Target, an HTH-type FeoC domain-containing transcriptional regulator: MLVTSIRDYVQLKGRAELQDIARHFRIPNSATAQMLDFWIKKGSIEQITIGDNQSACTPNQCKTCSGCNITQQIVYVWLNK

Starting antibody Fv: VH: EVQLQESGPGLAKPSQTLSLTCSVTGSPGTITDWNWIRKFPGNKLEYMGYIFFNGDTNYNPSLKSQISITRDTSKNHYYLQLNSVTTEDTATYYCARVDALDLDEYVWGTGTTVTVSS VL: DIVLTQSPASLPVSLGQRATISCRASKSTIYDGDYVVHWYQQKPGQPPKPLIYLTDDLYSGVPARFSGSGSGTDFTLNIHPVEEEDAATYYCQHDRFNSFTFGGGTKLEIK

Predicted starting complex, target first:
Amino acid sequence: MLVTSIRDYVQLKGRAELQDIARHFRIPNSATAQMLDFWIKKGSIEQITIGDNQSACTPNQCKTCSGCNITQQIVYVWLNK
Amino acid sequence: EVQLQESGPGLAKPSQTLSLTCSVTGSPGTITDWNWIRKFPGNKLEYMGYIFFNGDTNYNPSLKSQISITRDTSKNHYYLQLNSVTTEDTATYYCARVDALDLDEYVWGTGTTVTVSS
Amino acid sequence: DIVLTQSPASLPVSLGQRATISCRASKSTIYDGDYVVHWYQQKPGQPPKPLIYLTDDLYSGVPARFSGSGSGTDFTLNIHPVEEEDAATYYCQHDRFNSFTFGGGTKLEIK
């Protein structure tokens, strides 16, 4: 099943960005996220968001840093056990 | 409702190429795998391979030199080719669709029997 | 190179009793001890019917008397209580790293 192949991929990589997973399988980001939600509920995979606006930009330029505050990366992490 | 029906020659001779068609009625779905499985006379099942909705294929390594899975999305048809058949390829051949977003949408065809004999 | 061994090959059982079918996976050189198994039922003259996916999840419309369990290399299908309509051949299927090997089947017979 494709849903199992996605789990296998995240396990082999240890962690992978949503866009990279979707690109690898040549499927839409939304469909990829939906299948990964199954494994999050099963406890095999954790979703984290990277690109916090407070850590990526200097205080003086944070509001003008395009992509710093608006562009978040969704990352899926394989949970051992 | 989605329905799958396999069709083929019924009989084939050793060394020929076997060609089967999976004809699909109803919605093709969006993110789907189209699988081929066969059942031998001794009631053993063998997974043969799939074609993904984007055209990517995956084959059982034991069949890799003989098998080809293709499709015609305009006709909603899926094809299995098996080269250089022997009597050991006598089986009932099934196609099956799996929906990646709805796992309960797992539909099998009724099967077509092919006998390979001289 | 994954081999699935089902036992028993034939299982006679009385109505209302428990049927237990075993599926054991051989070792994998790539990923040892964490297999995913699906279960199928096939009645005479019909295509295989999906019963259980991902080891323990029932397909919609499958009666609750069917259950799957297992981990590592050892997996089990349980039917309790067995009903007359359960007379069929049952297959397990491995699903890891685009490998989809079937077990040899178990014929459940009502005695």

The site is mostly helical, taking in the target's N-terminal stretch from M1 to L12, the turn from F25 to P28, and a helix face from A31 to K42. Antibody residues are marked heavy or light and numbered sequentially along each chain; unmarked residues are the target's. Every structure and change in binding here is computed, not measured. Each variant is built on the incumbent, the best design so far, and compared with it.

## Light 96 and 97

In CDR-L3, light R96 forms a salt bridge with D8 and a hydrogen bond with Q11, close to the like-charged R7. Light F97 lies against D8 and L12. What do light R96Y and F97I do?

They bring a large predicted loss. Both new residues touch D8, but the salt bridge and the Q11 and L12 contacts disappear. Pairing with D8 may matter more than escaping R7.

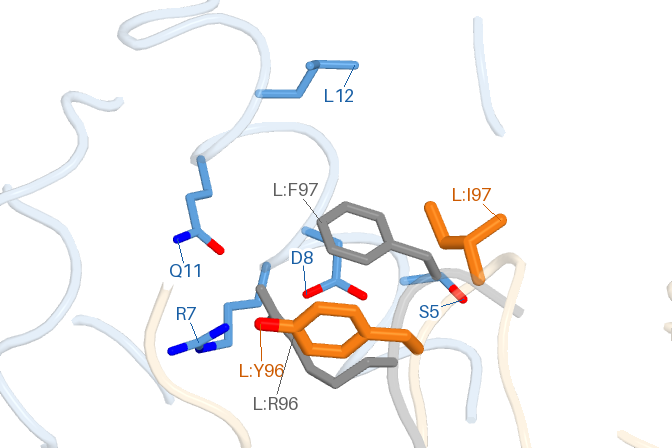
Light R96Y and F97I near D8, Q11 and L12, with old side chains gray, new ones orange and target residues blue. Throughout, dashed lines are the polar contacts of just the one model drawn; the text goes by what most predictions agree on, which may be fewer bonds.

## Light 31 and 54

Light Y31 in CDR-L1 grazes Q11, and light L54 in CDR-L2 rests against W39. How do light Y31I and L54A fare?

Predicted binding is about unchanged. The isoleucine still grazes Q11, the alanine meets F38, and light V36 reaches W39, perhaps covering for the leucine.

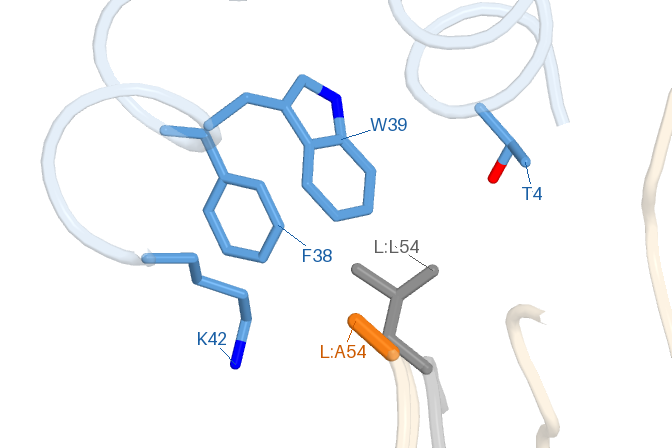
Light L54A near F38 and W39.

## Heavy 101 and light 56

Heavy L101 in CDR-H3 contacts A31, Q34 and M35, while light D56 pairs with K42. What follows from heavy L101A with light D56Y?

The variant is predicted to bind far more weakly, and it cannot be placed reliably on the target. Lost hydrophobic bulk, lost charge or both could be responsible.

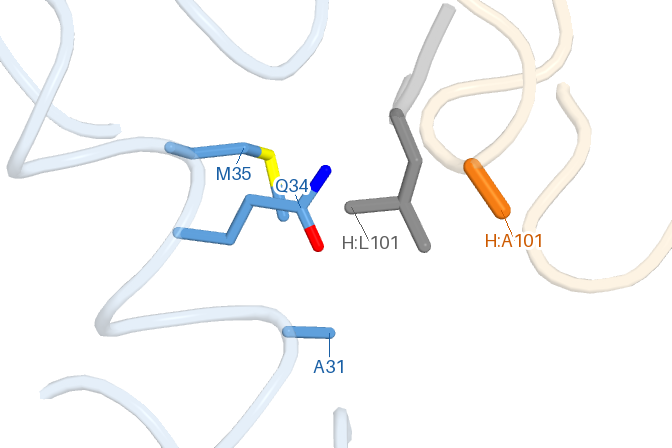
Heavy L101A near A31, Q34 and M35, with the variant laid onto the earlier design's pose.

## Heavy 53 and light 31

Heavy F53 in CDR-H2 leans on I27, and light Y31 brushes Q11. Do heavy F53Y and light Y31N make a difference?

Little changes in the prediction. The tyrosine keeps I27 and hydrogen-bonds to the R26 backbone, while the asparagine has no lasting contact. The new bond may merely replace one to water.

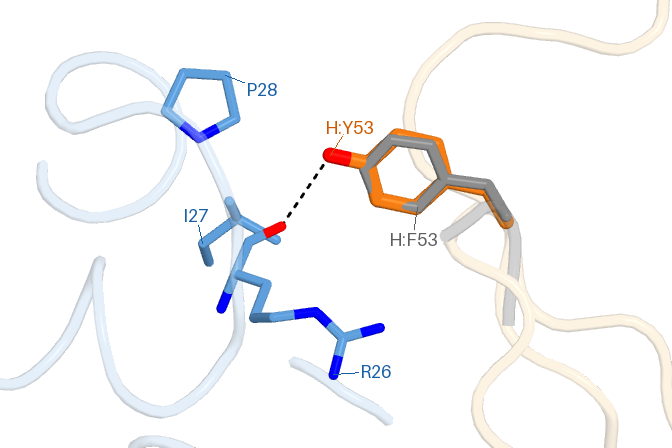
Heavy F53Y near R26 and I27.

## Heavy 106 and light 59

Heavy Y106 sits against M1, which light Y59 just reaches. What happens with heavy Y106E and light Y59A?

The complex is predicted to be about as stable. The glutamate only skims M1 and the alanine loses touch, but light Y53 now meets the methionine and may compensate.

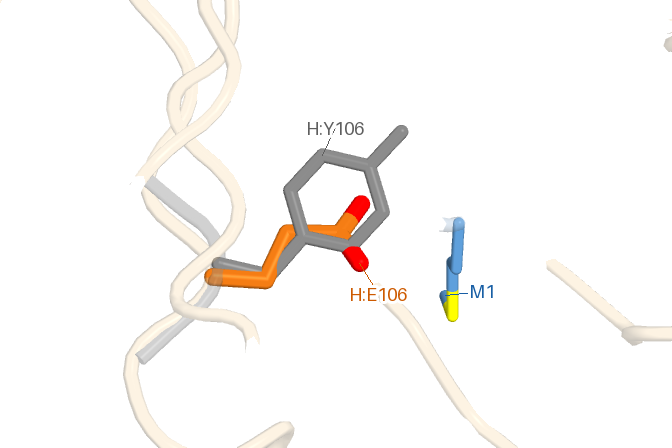
Heavy Y106E beside M1.

## Heavy 31 and light 100

Heavy I31 in CDR-H1 loosely borders L2, I27, P28 and A31, and light F100 grazes M1. What is the effect of heavy I31V with light F100W?

The pair is predicted to destabilize the complex. The valine skims L2, A31 and M35 but no longer I27 or P28, and the tryptophan still only grazes M1. Such faint contacts do not clearly explain the loss.

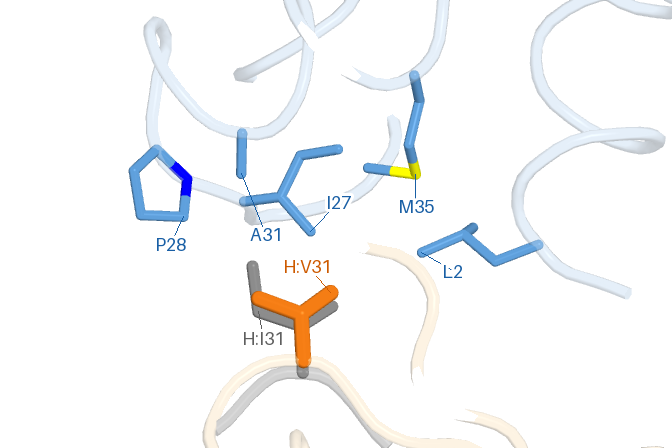
Heavy I31V among L2, I27, P28, A31 and M35.

## Heavy 52 and light 97

Heavy F52 contacts L2 and I27, and light F97 contacts D8 and L12. Where do heavy F52V and light F97W leave the design?

They leave predicted binding about level. The valine only brushes L2, while the tryptophan adds Q11 to the old contacts, so a loss and a gain may cancel.

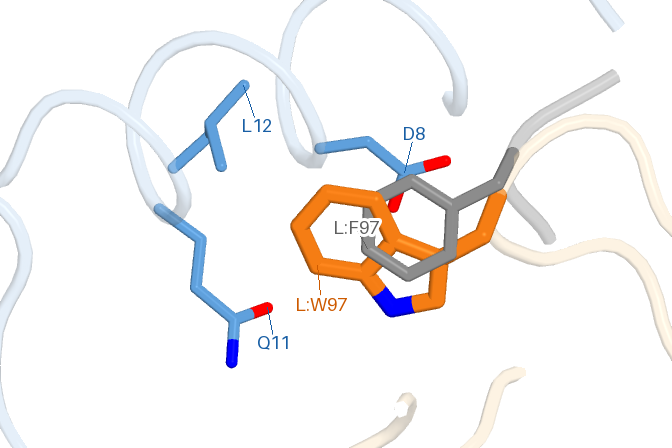
Light F97W near D8, Q11 and L12.

## Light 98 and 99

Light N98 hydrogen-bonds to S5, and light S99 has no stable target contact. What comes of light N98E and S99R?

This variant is predicted to bind better and becomes the incumbent, carrying both substitutions forward. The glutamate keeps the S5 bond and the arginine stays off the target; light V36 gains W39 and light F97 loses L12. A carboxylate may accept the serine's hydrogen bond more strongly, though neither substitution is tested alone.

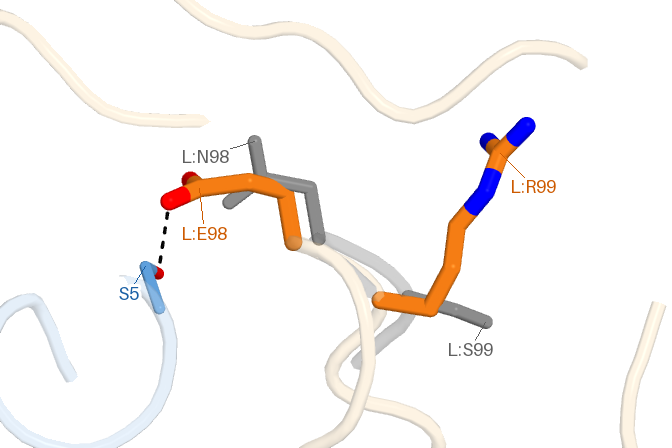
Light N98E and S99R near S5.

## Heavy 31 and light 54

Heavy I31 still makes only glancing contacts, while light L54 now touches V3, W39 and K42. How do heavy I31F and light L54M compare?

The result is a predicted loss. The phenylalanine presses against I27, P28, A31 and M35, and the methionine meets V3, F38 and W39. The added contact does not explain the result, though the ring may fit awkwardly.

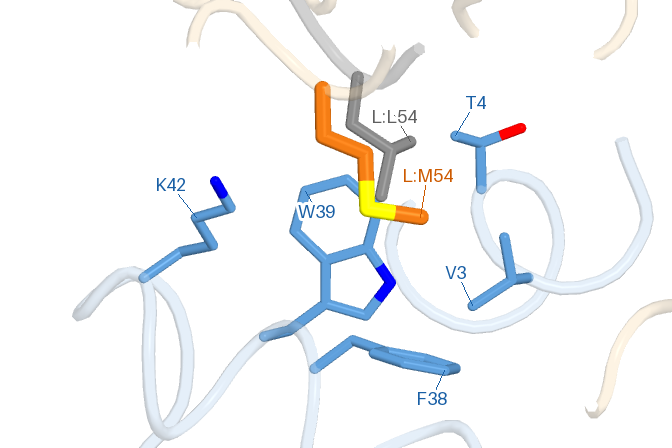
Light L54M near V3, F38, W39 and K42.

## Light 54 and 97

Light L54 lies against V3, W39 and K42, and light F97 against D8. What if they become light L54Q and F97N?

The variant is predicted to bind much worse, with no trustworthy bound structure. Burying a polar amide beside V3 and W39 could be costly, although the asparagine may contribute.

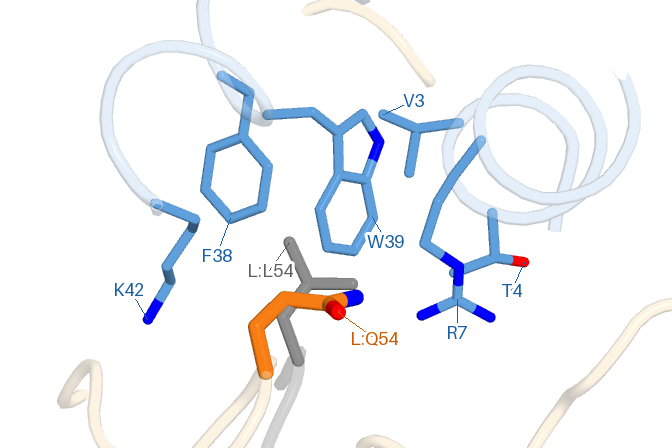
Light L54Q near V3, F38 and W39.

## Heavy 31 and 103

Heavy I31 skirts L2, I27, P28 and A31, and heavy L103 contacts V3 and F38. What do heavy I31L and L103D yield?

A large loss is predicted, and the binding geometry is unresolved. Aspartate is a poor chemical match for valine and phenylalanine, but the leucine could share the blame.

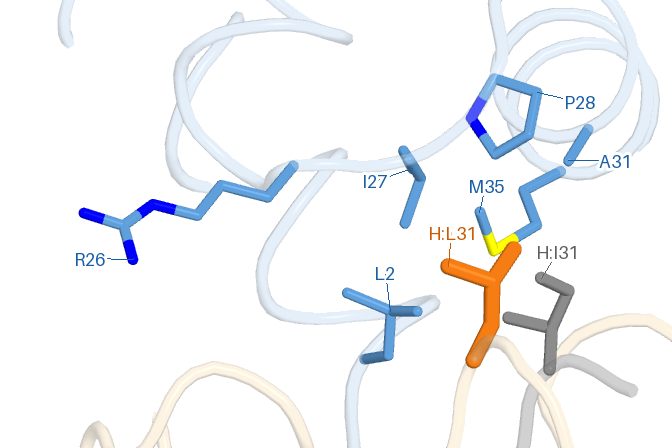
Heavy I31L near L2, I27, P28 and A31.

## Light 32 and 54

Light D32 has no persistent target contact, whereas light L54 meets V3, W39 and K42. What is expected of light D32Y with L54G?

They are predicted to destabilize the complex greatly. The new residues make only backbone hydrogen bonds, to Q11 and K42 respectively, and light E98 loses S5. Since alanine was tolerated at light 54 earlier, glycine may hurt by loosening the loop, unless the tyrosine is the cause.

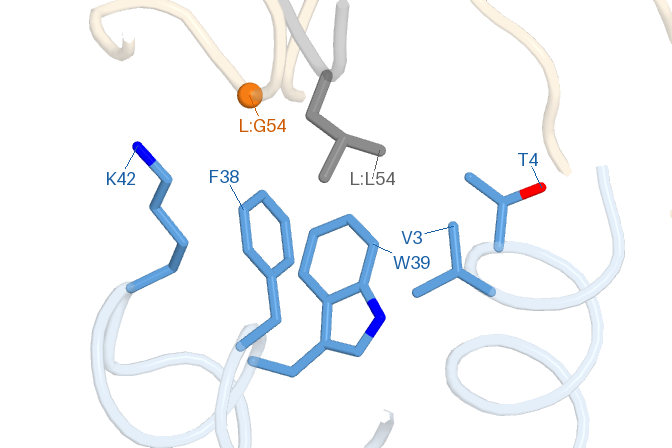
Light L54G near V3, W39 and K42.

## Heavy 53 and light 97

Heavy F53 touches I27, while light F97 touches D8 and bonds to it through its own backbone. How do heavy F53I and light F97K perform?

The prediction hardly moves. The isoleucine loses I27 and the lysine keeps only the backbone bond, suggesting that neither ring is essential.

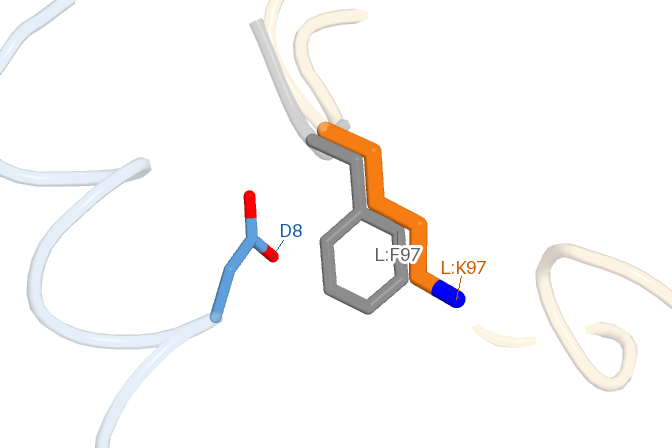
Light F97K beside D8.

## Heavy 31 and 103 again

Heavy I31 sits loosely by L2, I27, P28 and A31, and heavy L103 covers V3 and F38. What about heavy I31V with L103A?

Binding is predicted to be much weaker. The valine remains marginal, the alanine falls short of the target, and nearby contacts with V3, Q34 and W39 vanish. Heavy L103 probably supports this hydrophobic patch, though the valine also appeared in an earlier loss.

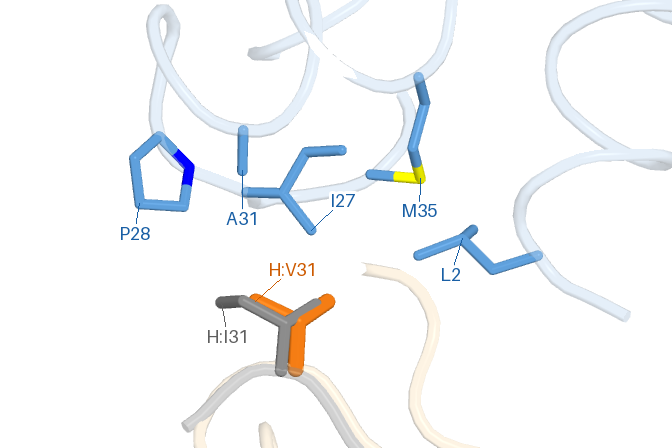
Heavy I31V near L2, I27 and A31.

## Light 34 and 97

Light D34 hydrogen-bonds to Q11 and, through its backbone, to R7; light F97 lies against D8. Do light D34I and F97W shift the balance?

There is no clear predicted change. The isoleucine gives up Q11 but keeps the backbone bond, and the tryptophan reaches L12, possibly offsetting that loss.

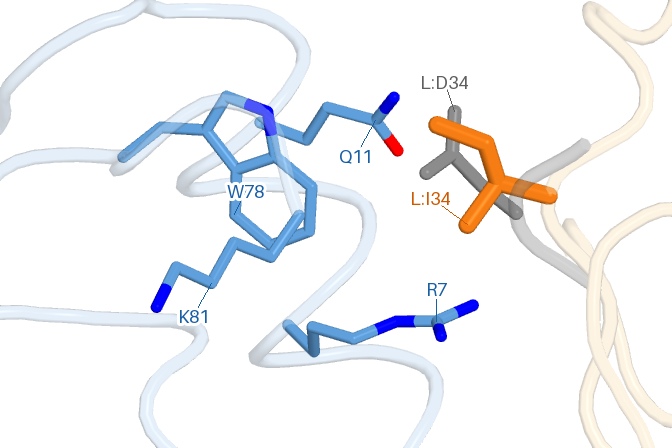
Light D34I near R7 and Q11.

## Heavy 52 and light 31

Heavy F52 rests against L2 and I27, and light Y31 now rests against Q11. What results from heavy F52L and light Y31K?

The variant is predicted to bind about as well. Both new side chains make only faint contact, but heavy N54 gains hydrogen bonds with F25 and R26, which may make up the difference.

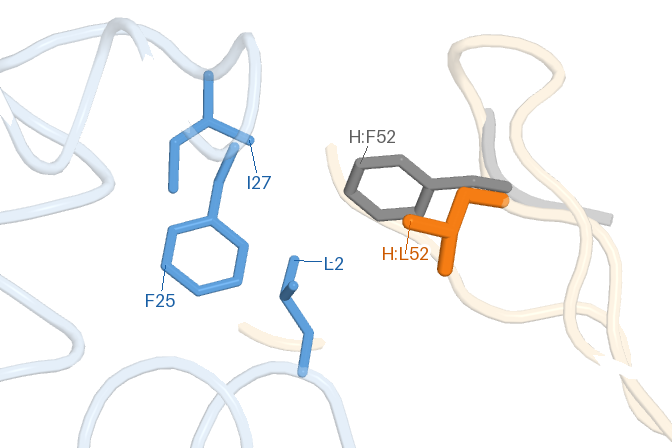
Heavy F52L near L2, F25 and I27.

## Heavy 31 and 52

Heavy I31 and F52 both border L2 and I27. How does the complex respond to heavy I31L with F52V?

It suffers a large predicted loss. The leucine contacts A31 and M35, heavy L101 loses those same partners, and the valine just reaches L2. Heavy F52V was tolerated in another pairing, so the likelier cause is the new leucine displacing heavy L101.

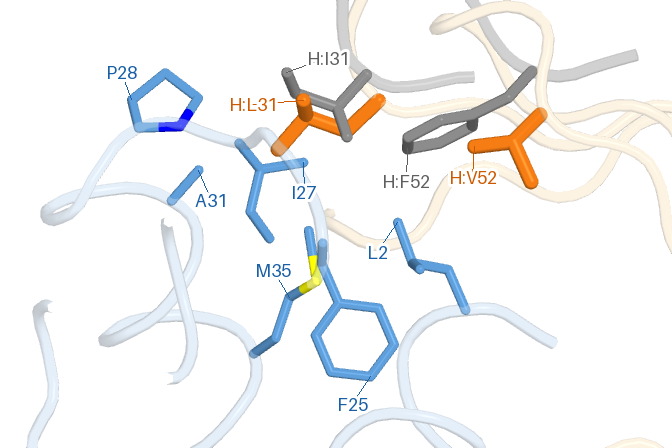
Heavy I31L and F52V near L2, I27, A31 and M35.

## Heavy 52 and light 95

Heavy F52 contacts L2 and I27, while light D95 hydrogen-bonds to T4 and the M1 backbone. What do heavy F52R and light D95E bring?

The variant is predicted to bind more tightly and becomes the incumbent. The arginine keeps L2, and heavy N54 bonds with F25 and R26. The glutamate loses the T4 hydrogen bond but retains the one to M1 and lies against both residues. Its longer reach may suit the target's N-terminus, though the credit cannot be divided.

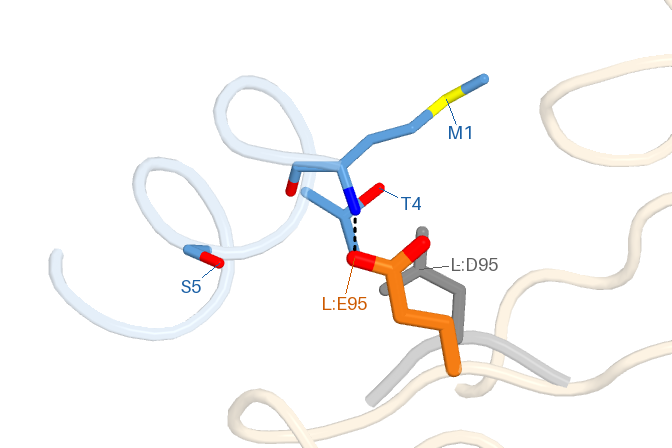
Light D95E near M1, T4 and S5.

## What the target wants

The best design carries heavy F52R and light D95E, N98E and S99R. It is predicted to bind far better than the start, with a confidently modelled interface.

Final sequence: VH: EVQLQESGPGLAKPSQTLSLTCSVTGSPGTITDWNWIRKFPGNKLEYMGYIRFNGDTNYNPSLKSQISITRDTSKNHYYLQLNSVTTEDTATYYCARVDALDLDEYVWGTGTTVTVSS VL: DIVLTQSPASLPVSLGQRATISCRASKSTIYDGDYVVHWYQQKPGQPPKPLIYLTDDLYSGVPARFSGSGSGTDFTLNIHPVEEEDAATYYCQHERFERFTFGGGTKLEIK

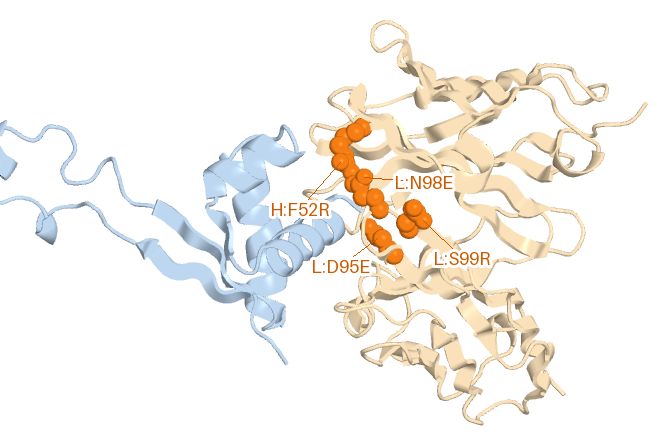
The final complex, with the target pale blue, the binder pale orange and side chains that differ from the start as orange spheres.

Because substitutions always come in pairs, preferences at single positions are inferences. The predictions favor a hydrophobic core, with leucines at heavy 101 and 103 facing A31, Q34 and V3, and leucine, or possibly alanine, at light 54 near F38 and W39. They also favor keeping heavy I31, since every variant replacing it is predicted to bind worse.

Around that core, the best model pairs light R96 with D8, light D56 and D57 with K42, and heavy D56 with R26. It places glutamates at light 95 and 98 against M1, T4 and S5, alongside arginines at light 99 and heavy 52. Heavy 52, 53 and 106 and light 31, 34 and 59 appear more tolerant, and light 97 accepts tryptophan or lysine.

The predictions argue against shrinking the CDR-H3 leucines, putting polar residues or glycine in the hydrophobic patch, and trading salt bridges for aromatic rings.